# Side-chain substitutions in a minibinder against TerB

The target was the bacterial tellurite resistance protein TerB, possibly one domain of it: MSKVDLKAFADEILADGVIDEQEVARIKEVIFEDGVIDKEEAEFLFSLNDAVSGKANCPQWKDLMVEAIVSYLLDDEKSPGSVDDDEGKWLVAMIEGDGKLDDVEKAVLLALSEKASSISPELKSKLDSLVQ

The starting design was an 88-residue minibinder: QSLLAAAQAALDRALANGNRRAAPLAMLIIIIIDDAEGNEAGRRAEQQEQQQGQQGETERQRRRRRRRLRRRRRRLLFRRLRRRLHHA

The site combined a hydrophobic patch, including target Ile13, Leu14, Ile27, Val30, Phe44 and Leu48, with an acidic rim running from Glu29 to Glu43. Binder helix 2 lay along the patch, the arginine-rich helix 3 faced the rim, and Leu3 of helix 1 touched target Leu6 and Lys7. No measurements enter this account; every structure and outcome was computed. Each round modified the running best and was compared with it.

## The helices on either side of target Phe44

In round 1, the binder underwent p.Pro24Ile + p.Ala26Gly + p.Met27Gln + p.Arg74Lys, and its complex was predicted to form far less readily. No reliable pose emerged. In the starting binder, Pro24 had rested on target Ser47, Leu48 and Ala51, Met27 had lain against Phe44, Arg74 had grazed Val30, and Ala26 had lacked a steady partner. A polar glutamine may have suited the aromatic ring poorly, but the four effects could not be separated.

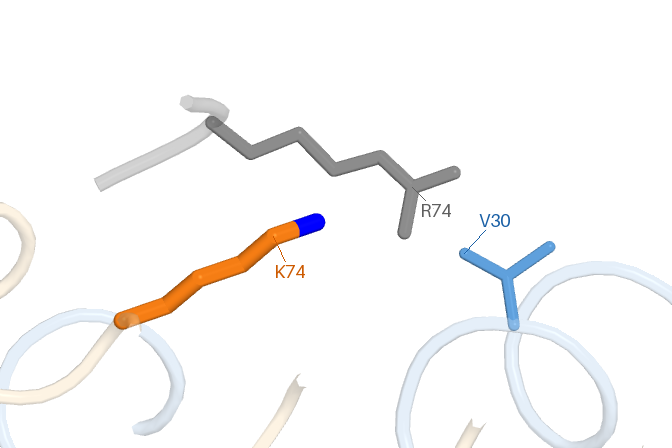
Close-up of p.Arg74Lys near target Val30, overlaid on the earlier pose, with the old side chain gray, the new one orange and target residues blue. Throughout, dashed lines are the polar contacts of just the one model drawn; only those that persist from model to model count as bonds in the text.

When round 2 introduced p.Leu81Phe, the prediction was steady binding. Leu81, in binder helix 3, had made no lasting contact, whereas the phenylalanine reached target Phe44. The added aromatic contact brought no evident benefit, and the starting design was kept.

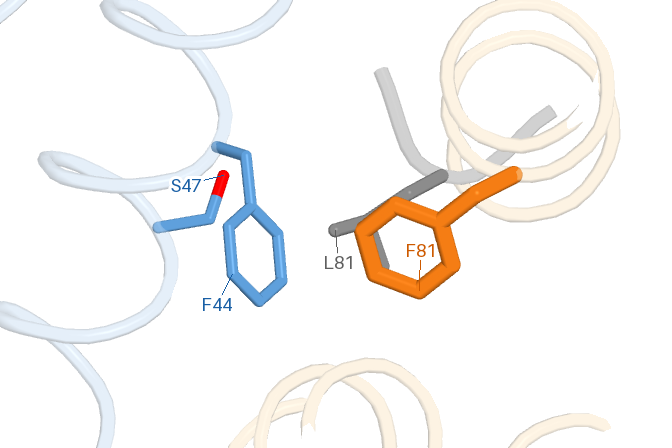
Close-up of p.Leu81Phe with target Phe44 and Ser47.

The p.Arg21Met variant of round 3 was modelled to bind the target worse. Arg21, in binder helix 2, had lain against target Ala51 and hydrogen-bonded to its backbone, despite the like charge of nearby Lys55. Methionine instead met target Ile13, Leu14, Gly17, Leu48 and Val52, and the pose shifted, parting binder Pro24 from target Ala51 and binder Leu25 from target Ile13. The hydrophobic side chain may have sought the patch at its neighbours' expense, and it was not retained.

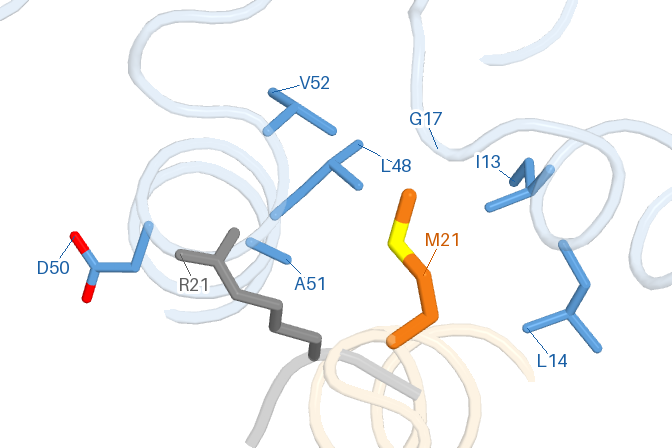
Close-up of p.Arg21Met with target Ile13, Leu14, Gly17, Leu48, Ala51 and Val52.

With p.Phe78Leu, in round 4, the binder was expected to bind more tightly. Both side chains at this helix 3 position touched target Glu40, Glu41 and Phe44. Binder Arg75 gained a salt bridge to target Glu41, while binder Arg67 lost one to Glu33. The smaller leucine perhaps let the helix settle more comfortably against the rim. This variant became the running best.

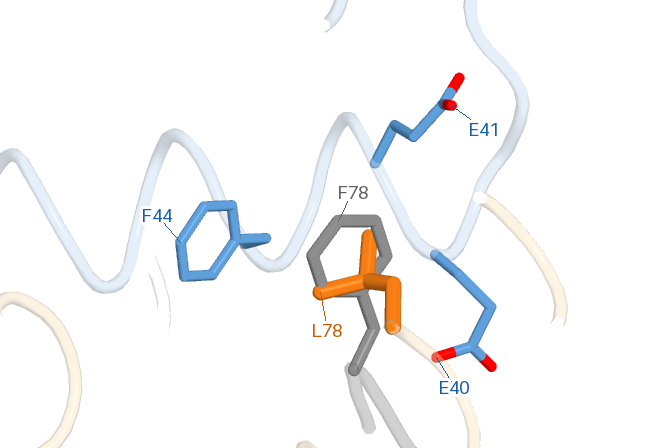
Close-up of p.Phe78Leu with target Glu40, Glu41 and Phe44.

In round 5, there was reason to expect that p.Leu28Val + p.Arg74Gln made binding far weaker. The variant had no dependable pose and was discarded. Binder Leu28 had sat among target Ile27, Phe44 and Leu48. Binder Arg74 had by then engaged target Val30 and Ile31, with a hydrogen bond to the Val30 backbone and a salt bridge to Glu41. Valine is shorter than leucine and glutamine is uncharged, so either change could have removed an anchor.

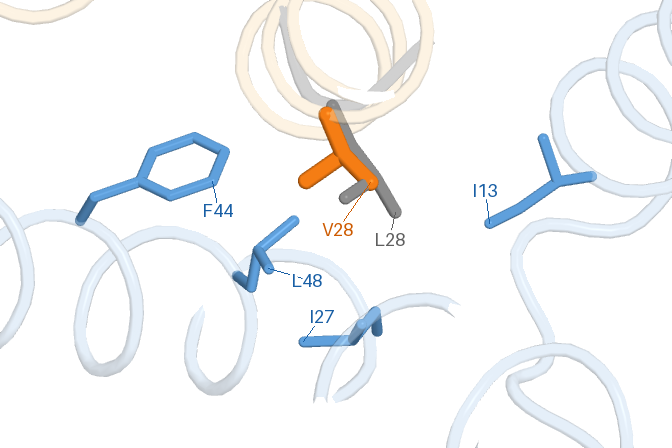
Close-up of p.Leu28Val, overlaid on the earlier pose, with target Ile13, Ile27, Phe44 and Leu48.

## The end of helix 2 facing target Ala51

When the binder underwent p.Arg21Phe in round 6, the complex was predicted to form far less readily. No credible pose was found, so the substitution was dropped. A rigid ring could neither donate the arginine's hydrogen bond to target Ala51 nor sit as comfortably in water. Together with the methionine result, this suggested that the position disfavored hydrophobic side chains.

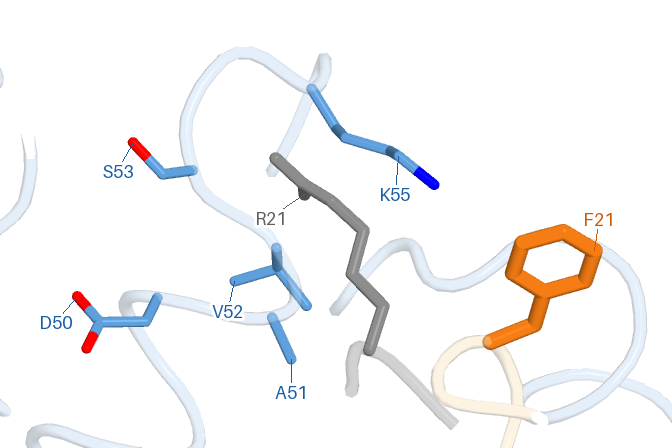
Close-up of p.Arg21Phe, overlaid on the earlier pose, with target Asp50, Ala51, Val52 and Lys55.

Round 7 introduced p.Pro24Ile alone, and the calculation showed tighter binding. Isoleucine kept the proline's partners, target Ser47, Leu48 and Ala51, so no new contact explained the gain. It may have filled the space better or, by restoring a backbone amide hydrogen, steadied helix 2. The variant became the running best, and this substitution now seemed an unlikely cause of the round 1 result.

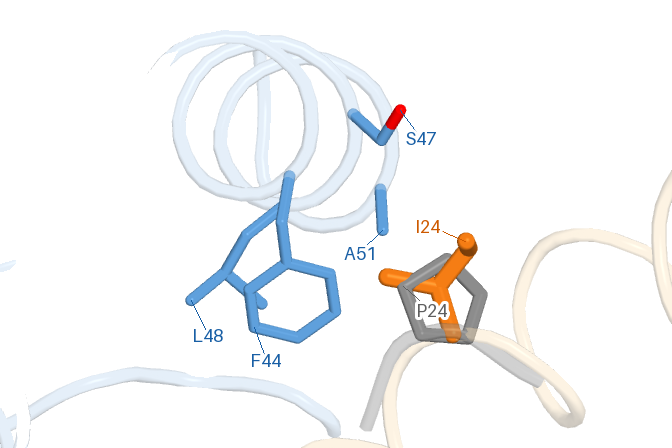
Close-up of p.Pro24Ile with target Phe44, Ser47, Leu48 and Ala51.

The p.Arg21Lys + p.Arg70Lys variant of round 8 was predicted to bind about the same. Binder Lys21 still touched target Ala51, though without the hydrogen bond or the close approach to Lys55. In binder helix 3, Lys70 preserved the salt bridge to target Glu33. A long, positively charged side chain apparently sufficed at both positions, but the running best kept its arginines.

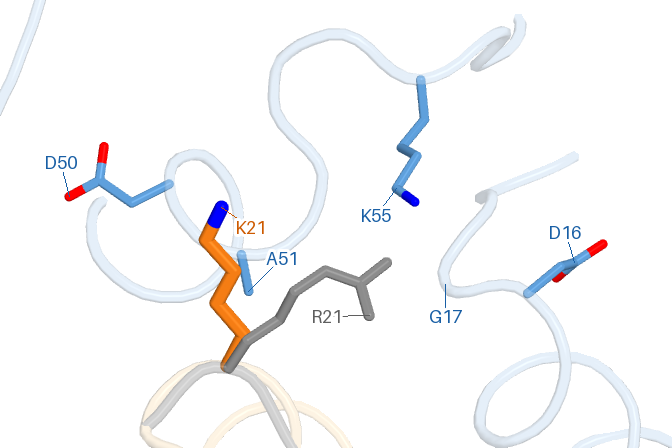
Close-up of p.Arg21Lys with target Asp16, Asp50, Ala51 and Lys55.

With p.Ala22Gln + p.Gly42Met, in round 9, the binder was expected to bind more tightly. Neither helix 2 position had held a steady contact, and afterwards Gln22 only brushed target Leu14 while Met42 remained without a partner. Binder Arg70 gained a hydrogen bond to the target Glu29 backbone, and binder Ala36 left target Leu6. These contacts explained little, although replacing glycine may have stabilized the helix. Both substitutions were carried forward.

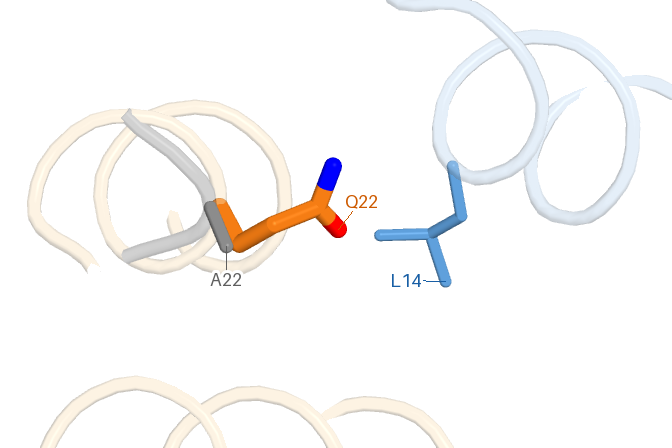
Close-up of p.Ala22Gln with target Leu14.

In round 10, p.Arg21Lys + p.Ile31Val + p.Arg74Ser + p.Arg79Lys gave reason to expect weaker binding. Binder Lys21 and Lys79 still touched target Ala51 and Glu40, respectively, though the hydrogen bond to Ala51 was gone. Shortening binder Ile31 removed its contact with target Phe44, and binder Ser74 merely grazed Val30, without the arginine's hydrogen bond or its salt bridge to Glu41. These two truncations were the likeliest causes, though neither was isolated. The set was rejected.

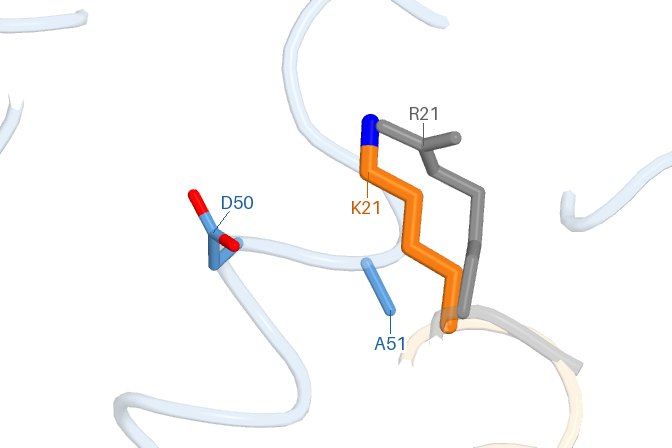
Close-up of p.Arg21Lys with target Asp50 and Ala51.

After the binder underwent p.Ala26Gly in round 11, the complex was predicted to form just as readily. Binder Ala26 had only skimmed target Leu14; glycine had no steady partner, and binder Ala36 regained target Leu6. The methyl group seemed dispensable, which shifted suspicion for round 1 towards positions 27 and 74. The running best was unchanged.

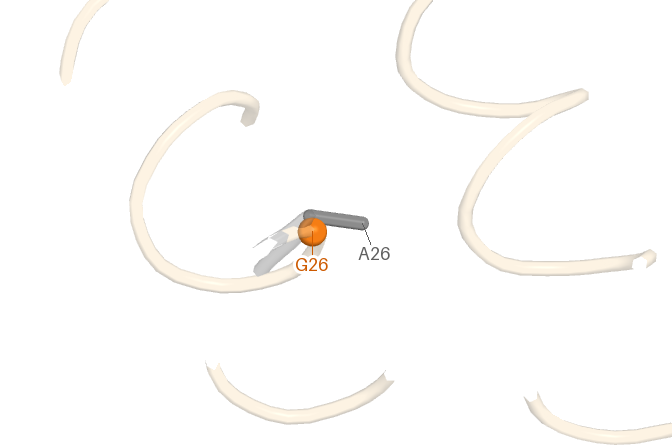
Close-up of p.Ala26Gly, with no target residue near enough to be drawn.

## The hydrophobic patch and its acidic rim

Round 12 introduced p.Ile29Val + p.Ile31Met + p.Ile32Val + p.Asn39Arg, all in helix 2, and the models showed tighter binding. Binder Val29 added target Phe9 and Ile13 to its predecessor's partners, Ala10 and Leu14, while binder Val32 retained target Phe9, Arg26 and Val30. Binder Met31 kept Phe44 and also reached the target's own Ile31. Binder Arg39 formed a salt bridge with target Glu29, where asparagine had made no steady contact. The smaller valines may have let the helix seat more closely, as binder Leu28 now touched target Ile13, but credit belonged to the set. All four substitutions entered the running best.

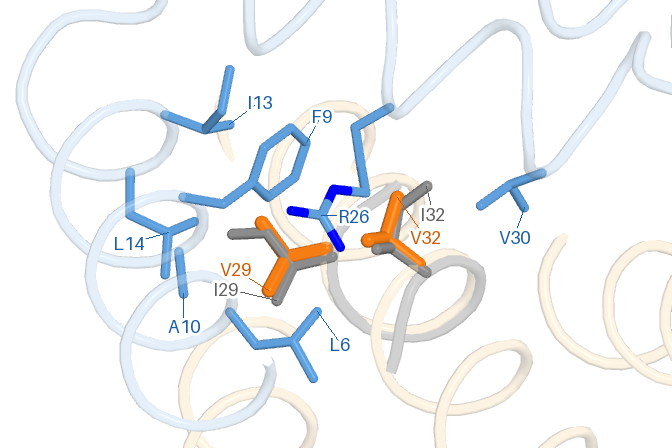
Close-up of p.Ile29Val + p.Ile32Val with target Phe9, Ala10, Ile13, Leu14, Arg26 and Val30.

The p.Arg20Gln + p.Arg70Lys + p.Leu78Ile + p.Arg82Phe variant of round 13 was computed to bind worse. Binder position 20 lost a marginal contact with target Ser47, and Lys70 preserved the bonds to target Glu29 and Glu33. Binder Ile78 no longer reached target Phe44, while binder Phe82 lay against Glu43 and Phe44 but gave up the salt bridge to Glu43. The altered branching at 78 and the lost charge at 82 were both plausible causes. None of these changes was kept.

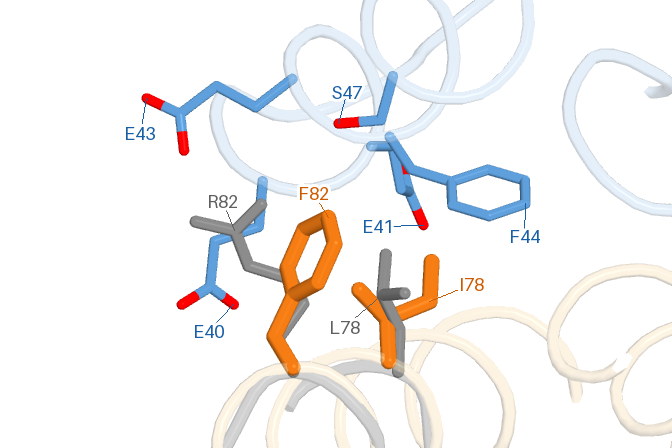
Close-up of p.Leu78Ile + p.Arg82Phe with target Glu40, Glu41, Glu43 and Phe44.

With p.Arg21Lys alone, in round 14, the binder was expected to bind about as tightly. Lysine stayed against target Ala51 but lost the arginine's hydrogen bonds to the backbones of Asp16 and Ala51, along with its proximity to Lys55. Those bonds therefore seemed inessential, or offset by the relief of repulsion, and a flexible, charged side chain appeared to matter more. Arginine remained in the running best.

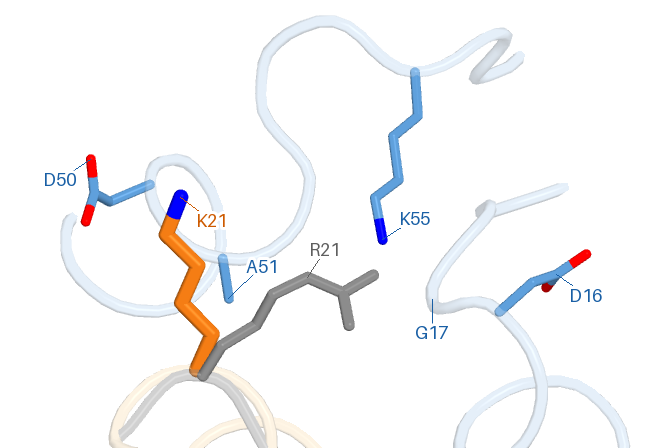
Close-up of p.Arg21Lys with target Asp16, Gly17, Ala51 and Lys55.

In round 15, there was reason to expect that p.Met27Ala + p.Asp35Tyr made binding weaker. Binder Ala27 scarcely reached target Phe44, which methionine had covered. Binder Tyr35 spread over target Glu29, Val30 and Glu33, where aspartate had touched only Val30. Meanwhile, binder Leu25, Met31 and Val32 lost target Ala51, Ile31 and Val30, respectively. Either the shortened side chain or the bulky ring may have unseated helix 2, and the pair was set aside.

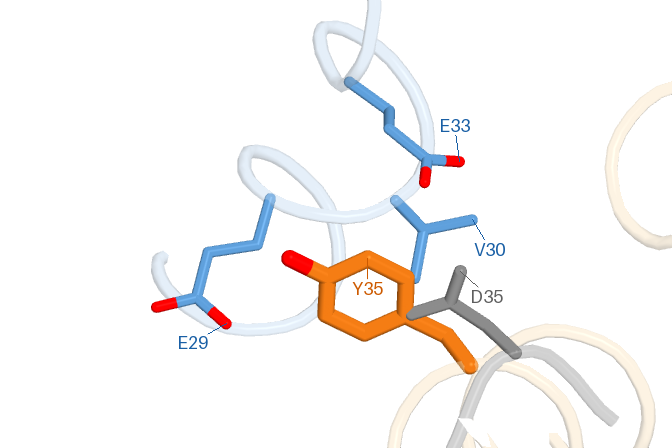
Close-up of p.Asp35Tyr with target Glu29, Val30 and Glu33.

In round 16, the binder underwent p.Leu3Asn + p.Leu28Glu + p.Arg67Ser + p.Arg82Lys, and its complex was predicted to form far less readily. The variant could not be placed reliably and was not adopted. Binder Leu3 had touched target Leu6 and Lys7, Arg67 had met Asp34, and Arg82 had paired with Glu43. Binder Leu28 had been surrounded by target Phe9, Ile13, Ile27, Phe44 and Leu48. Burying a carboxylate there was probably the costliest change, although it was not tested alone.

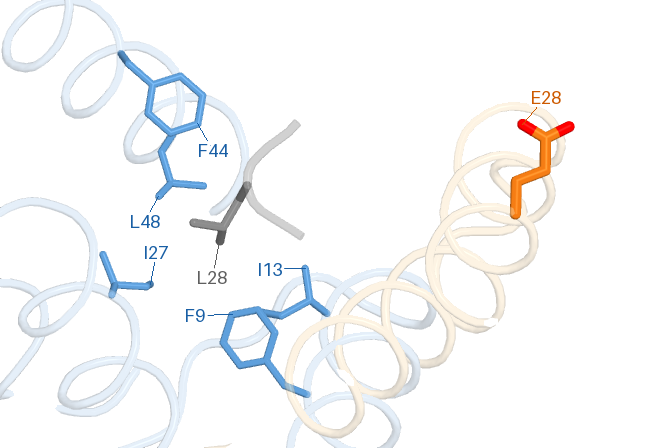
Close-up of p.Leu28Glu, overlaid on the earlier pose, with target Phe9, Ile13, Ile27, Phe44 and Leu48.

## The interface as a whole

The best design overall came from round 12: QSLLAAAQAALDRALANGNRRQAILAMLVIMVIDDAEGREAMRRAEQQEQQQGQQGETERQRRRRRRRLRRRRRRLLLRRLRRRLHHA

It carried p.Ala22Gln + p.Pro24Ile + p.Ile29Val + p.Ile31Met + p.Ile32Val + p.Asn39Arg + p.Gly42Met + p.Phe78Leu. Its interface was modelled with confidence, and it was predicted to bind far better than the starting design.

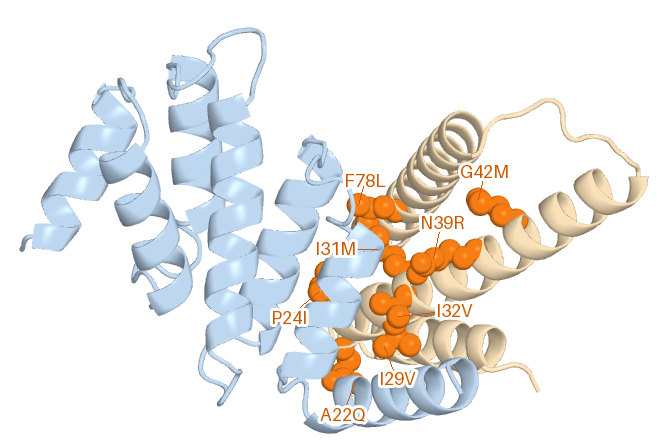
The final complex, with the target pale blue, the binder pale orange and side chains that differ from the start shown as orange spheres.

The predictions favored an aliphatic face on helix 2, with binder Leu28 at the centre of the target's patch, Met27 and Met31 against target Phe44, and Leu25, Val29 and Val32 covering the surface around target Phe9 and Ile13. The clearest preferences, each tested alone, were isoleucine over proline at binder position 24 and leucine over phenylalanine at 78.

Around this core, the models favored long, positive side chains facing the target's acids: binder Arg39 at Glu29, Arg70 at Glu33, Arg71 at Asp34, Arg74 and Arg75 at Glu41, Arg79 at Glu40, and Arg82 at Glu43. Lysine was tolerated at binder positions 21 and 70.

The predictions argued against hydrophobic residues at binder position 21. Less directly, since these changes came in combination, they discouraged shortening or charging Leu28, replacing Arg74, and trimming the side chains that covered target Phe44. Added aromatic rings never accompanied a predicted gain, even where they made new contacts.